# Recognizing a helical surface on a Gulosibacter DUF2087 protein

The binding site on this DUF2087 domain-containing protein from Gulosibacter poses a mixed chemical problem. Its helices display arginines, serines, asparagines and a histidine beside small nonpolar patches. A partner must cover those patches while compensating polar groups for the water they lose. Here the partner is an 85-residue helical minibinder.

Target sequence: MTHQWRNVIALFVNEQTRQVAGRLLLDETVHPDSLGLSPSRTRHVVSAIVNSGIAELATDGALTLTPSVFPELLSEGKREAKTGIQRFLVDGRIGTYPATPSERGALLRWVRDQVIAHDETLSETEMNERLSKFHDDVAVLRRYLVDFGLVERRYDGTEYRHSGVNHSRARRCVTPRVWRSRTSGPFPADVQTAGRTS

Starting binder sequence: QKELSDEEDDENYEELLALLKERAENFNLKDPKEVEEFYSEFYRIAKEEFPGFDSGFLFNLFFFVFGDQFDDNDVLFDFYLRFQR

All structures and binding effects described here are computed, not measured. Each variant is compared with the parent, the best design up to that point.

## N60S

The predicted effect of N60S is to strengthen binding. In binder helix 3, asparagine hydrogen-bonds to target N14, H44 and the A10 backbone. Serine keeps only the H44 bond while still resting against N14, and binder Y13 loses its own bond to H44. The smaller side chain may fit more easily, or cost less to strip of water. N60S is carried forward.

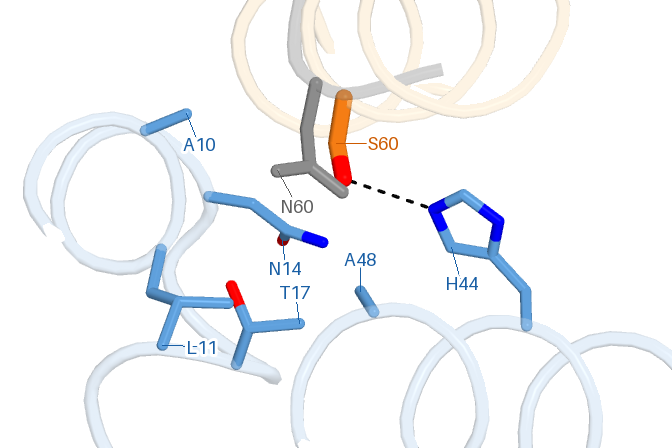
N60S near target A10, N14 and H44, with the old side chain gray, the new one orange and target residues blue. In every panel, a dashed line is a polar contact in that particular model; the discussion ignores those that don't recur across predictions.

## F64W

Once F64W is introduced, the modelled interaction strengthens. The helix 3 phenylalanine touches target N7, A10, L11 and A48. Tryptophan gives up A10 but extends to H44, N51 and S52, while binder F63 leaves target R6. The broader indole probably spans the neighboring target helices more fully. F64W joins the parent.

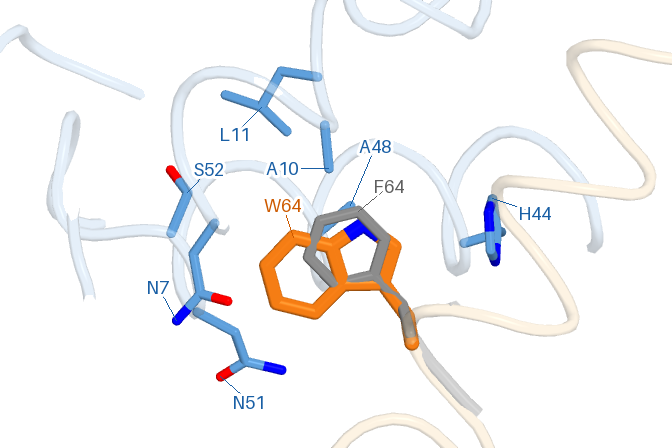
F64W among target N7, L11, H44, A48, N51 and S52.

## D9E+F63Y+V75Y

The affinity of D9E+F63Y+V75Y is estimated to be lower than the parent's. In binder helix 1, E9 retains the salt bridge to target R41 but loses the hydrogen bond to S38. Binder Y63 adds hydrogen bonds to target R6 and N7, and position 75, in helix 4, makes no lasting contact in either form. This variant alone cannot separate the three effects, and it is set aside.

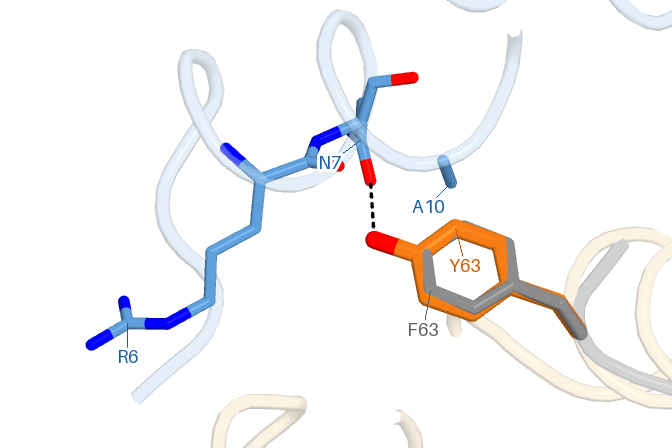
F63Y beside target R6, N7 and A10.

## F63Y

If F63Y goes ahead alone, the parent is expected to be roughly matched as a binder. The helix 3 ring stays against target N7 and A10, and the tyrosine adds hydrogen bonds to the N7 side chain and the R6 and N7 backbone. These may only repay the cost of removing its hydroxyl from water. The parent keeps phenylalanine.

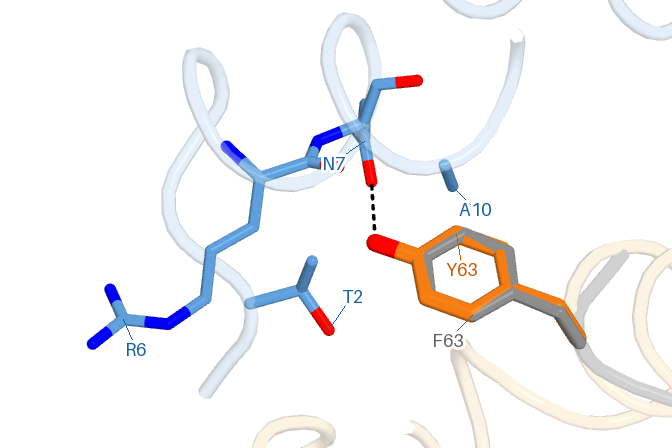
F63Y with target T2, R6, N7 and A10.

## D9E

D9E by itself weakens predicted affinity. Glutamate, like aspartate, hydrogen-bonds to target S38 and pairs with R41, and binder F77 even gains contact with target I9. The contacts therefore do not explain the loss, although a longer, more flexible acid may cost more to hold in place. Aspartate stays.

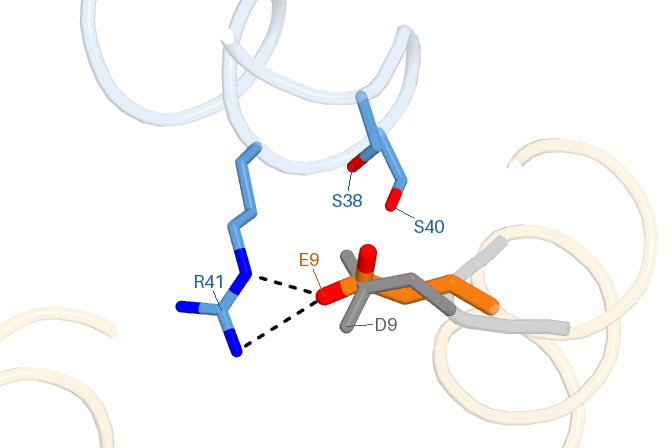
D9E beside target S38, S40 and R41.

## G52V+F63Y+N73L

What G52V+F63Y+N73L does to computed binding is strengthen it. Binder loop residue 52 trades a backbone hydrogen bond to target R41 for a glancing touch, and binder Y63 again bonds to target R6 and N7. In helix 4, binder N73 only grazes target T2, R6 and N7, whereas leucine settles against H3. Binder F77 shifts from target V13 to I9.

Because F63Y alone is about neutral, the gain presumably involves G52V, N73L or cooperation among the replacements. All three are carried forward.

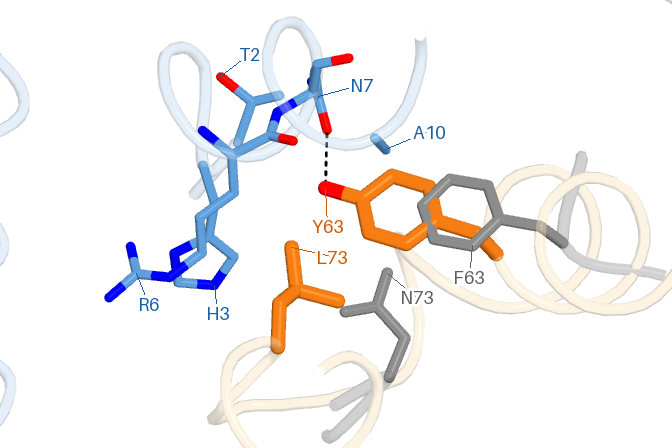
F63Y and N73L with target T2, H3, R6, N7 and A10.

## D9E+D31F+V35L

Once D9E+D31F+V35L is introduced, the predicted interaction weakens sharply. The variant cannot be placed reliably on the target, so its contacts are unknown. In the parent, neither loop residue D31 nor helix 2 residue V35 steadily touches the target. Replacing them may disturb the binder's fold and compound the penalty of D9E. The parent stands.

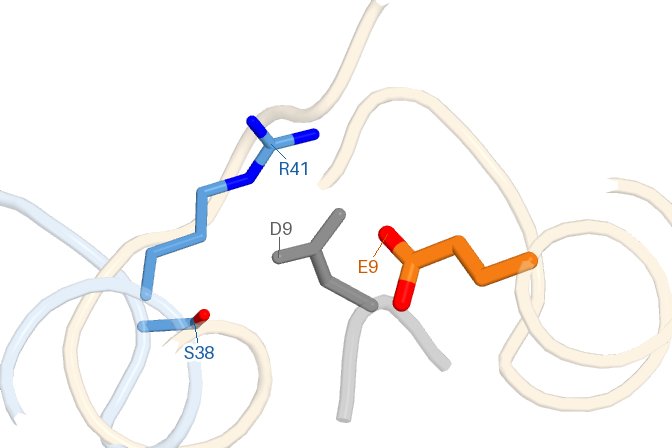
D9E near target S38 and R41, with the variant superimposed on the parent's pose.

## K33V

The K33V variant's affinity is estimated to be close to the parent's. Neither lysine nor valine at this helix 2 position holds a persistent target contact, which plausibly explains why losing the charge matters little. The replacement is not adopted.

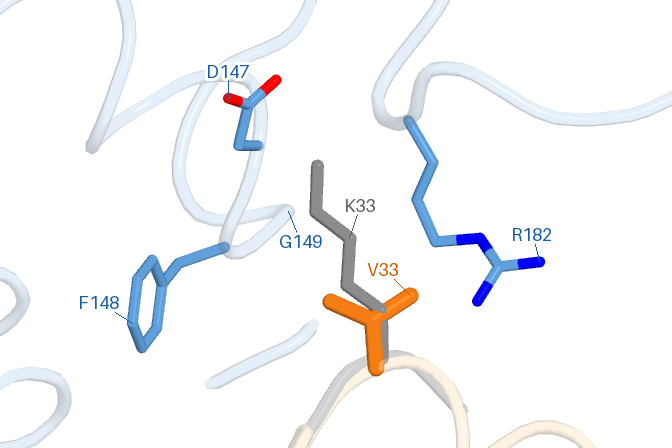
K33V with target D147, F148, G149 and R182, the parent superimposed on the variant's pose.

## D10G

If D10G goes ahead, the parent is predicted to remain the better binder. Binder D10, in helix 1, lies against target P39 and hydrogen-bonds to S38 and S40, including the S40 backbone. Glycine merely brushes S40. A carboxylate suits the exposed backbone amides at the start of a helix, and glycine probably forfeits such capping while loosening its own helix. D10 is retained.

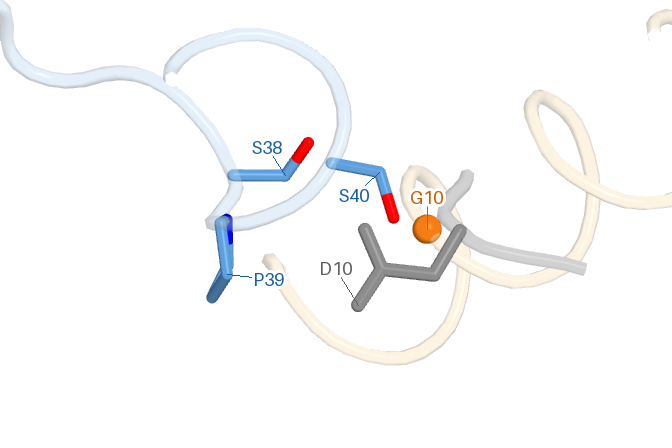
D10G beside target S38, P39 and S40.

## D9E+A18S+V75Y

D9E+A18S+V75Y lowers the computed affinity. Binder E9 still pairs with target R41, but both it and binder D10 lose their hydrogen bonds to target S38. Binder positions 18 and 75 have no steady target contact before or after. D9E could account for the decline, though the others are not tested singly. None is kept.

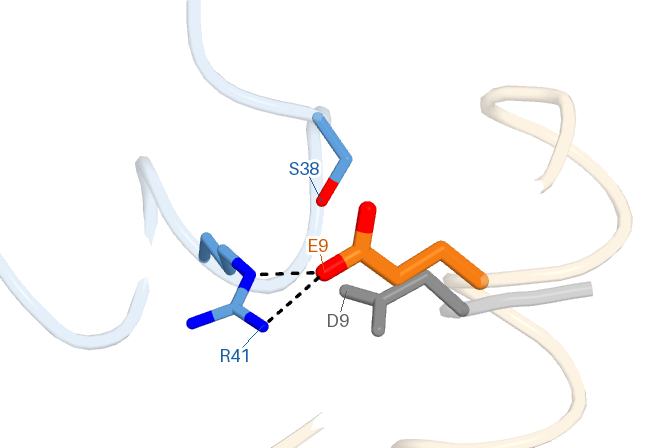
D9E with target S38 and R41.

## F53Y

What F53Y does to modelled binding is weaken it. Either ring at this binder loop position leans on target R41, and binder W64 gains contact with target L11, so the contacts offer no clear cause. The added hydroxyl finds no target partner and may carry an unrepaid desolvation cost. Phenylalanine stays.

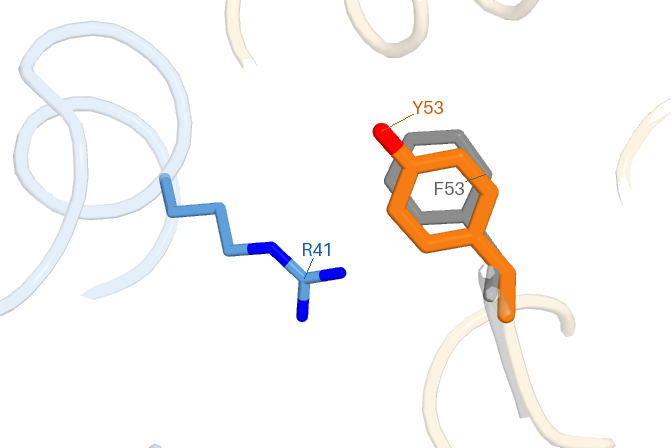
F53Y next to target R41.

## D9N+F59D+Y80I

With D9N+F59D+Y80I in place, the predicted interaction becomes far weaker, and no dependable bound arrangement emerges. The parent's contacts suggest possible causes. D9N removes the charge that pairs with target R41, F59D puts a carboxylate where a helix 3 ring covers nonpolar target A10 and V13, and Y80I removes a helix 4 ring from V13. Their separate shares are unknown, and the variant is dropped.

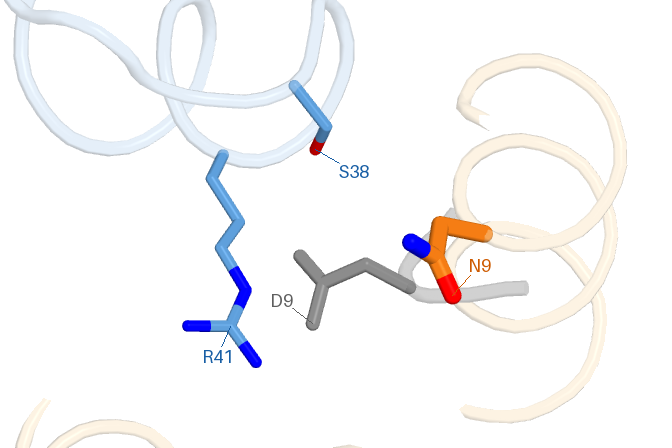
D9N near target S38 and R41.

## S60D

The S60D variant's affinity is estimated to fall below the parent's. Aspartate touches and hydrogen-bonds to both target N14 and H44, whereas serine bonds only to H44, but binder W64 loses contact with that histidine. Asparagine and aspartate both make more hydrogen bonds than serine yet fare worse, suggesting that size or desolvation matters more here. Serine remains.

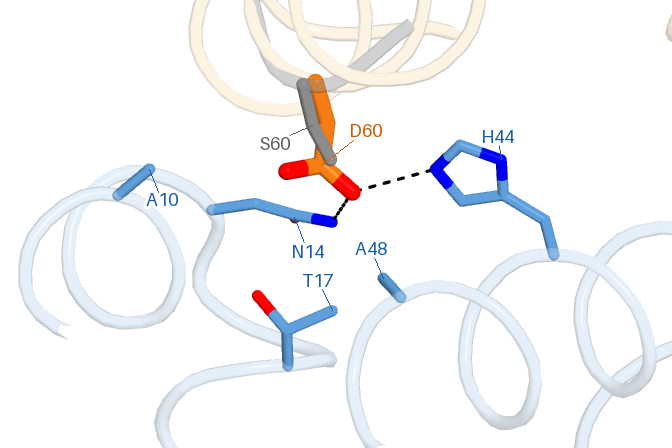
S60D among target A10, N14, T17, H44 and A48.

## F57I

If F57I is made, the parent is expected to be the stronger binder. The helix 3 phenylalanine lies against target R41 and H44, while isoleucine only skims N14, Q16 and H44. A flat ring likely suits the planar groups of arginine and histidine better than a branched chain does, and a regained hydrogen bond from binder Y13 to target H44 appears insufficient compensation. F57 is kept.

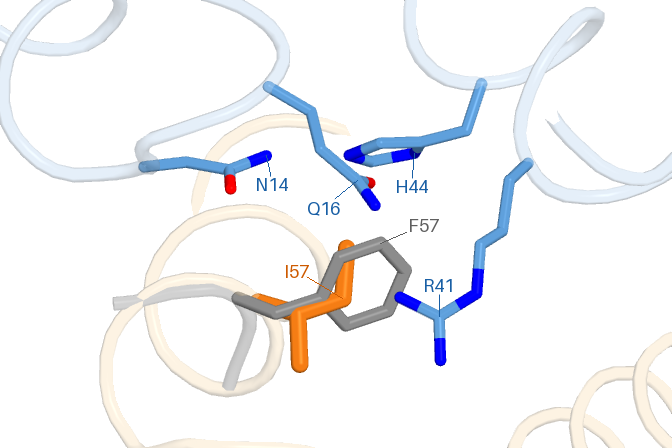
F57I with target N14, Q16, R41 and H44.

## D74G

D74G leaves predicted affinity about as it is. Glycine in binder helix 4 gives up a salt bridge and nearly all contact with target R6, while binder F77 regains target V13. The ion pair may be worth little in competition with water, or the new contact may offset its loss. The parent is unchanged.

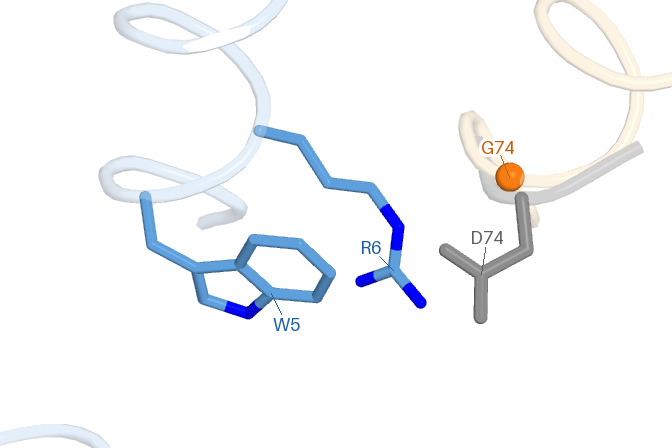
D74G beside target W5 and R6.

## D10L

The predicted effect of D10L is to weaken binding greatly. Leucine touches target P39 and S40 but cannot reproduce aspartate's hydrogen bonds. Binder D9 turns toward target S40, abandoning its R41 salt bridge, and binder D6 leaves target S38. Covering polar groups with hydrocarbon and diverting the neighboring acid may explain why leucine fares worse than glycine. The variant is discarded.

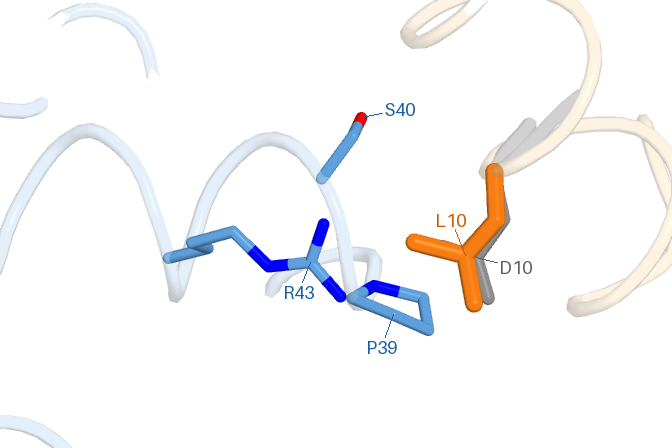
D10L near target P39, S40 and R43, with the parent superimposed on the variant's pose.

## D6L+D10E+W64S

Once D6L+D10E+W64S is introduced, the modelled interaction weakens. Binder position 6, in helix 1, moves from target S38 and P39 to L37. Binder E10 keeps the bonds to target S40, loses that to S38 and gains a salt bridge with R43. Binder S64 scarcely reaches target H44 and A48. Losing the indole's broad coverage is a plausible cause, but it is not isolated. The parent stands.

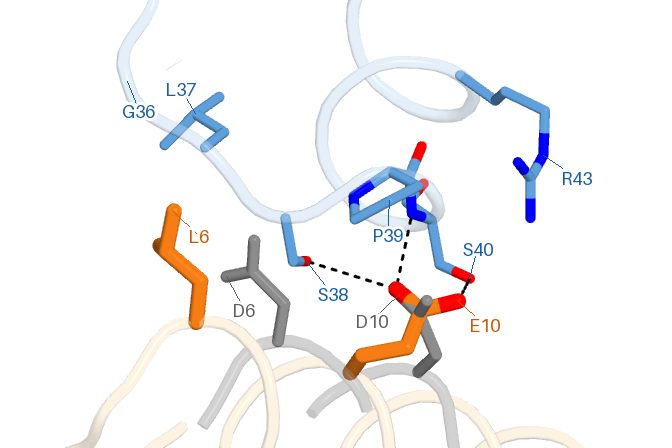
D10E and D6L with target L37, S38, P39, S40 and R43.

## The resulting design

The best design is N60S+F64W+G52V+F63Y+N73L. It has a confidently modelled interface and is predicted to bind far better than the starting binder.

Final binder sequence: QKELSDEEDDENYEELLALLKERAENFNLKDPKEVEEFYSEFYRIAKEEFPVFDSGFLFSLFYWVFGDQFDDLDVLFDFYLRFQR

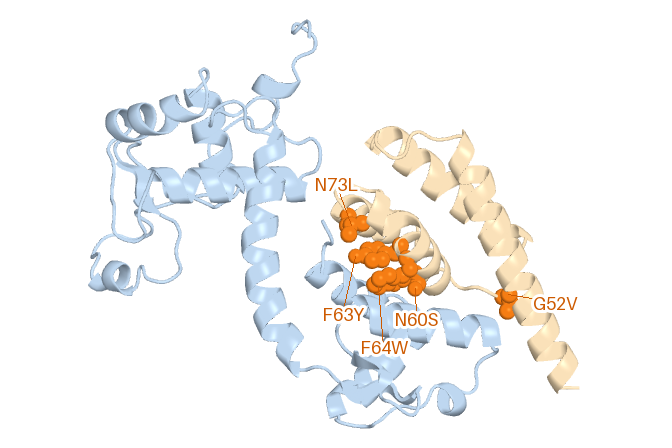
The whole final complex, with the target pale blue, the binder pale orange and side chains that differ from the start as orange spheres.

## What this target wants from a binder

The predictions favor short acids on binder helix 1, with D9 pairing with target R41 and D10 hydrogen-bonding to target S38 and S40. Beside this polar anchor they favor an aromatic surface: binder F53 and F57 against target R41, and a broad W64 reaching from target N7 to H44, A48 and S52. Among these rings, binder position 60 does best with a small serine.

Binder F59, F77 and Y80 cover the target's nonpolar I9, A10 and V13, though their individual worth is unresolved. Binder V52, Y63 and L73 are supported as a set, while the charges of K33 and D74 appear dispensable.

The predictions argue against lengthening the acid at binder position 9, placing glycine or especially leucine at 10, adding a hydroxyl at 53, exchanging the ring at 57 for isoleucine, or enlarging 60 for the sake of extra hydrogen bonds.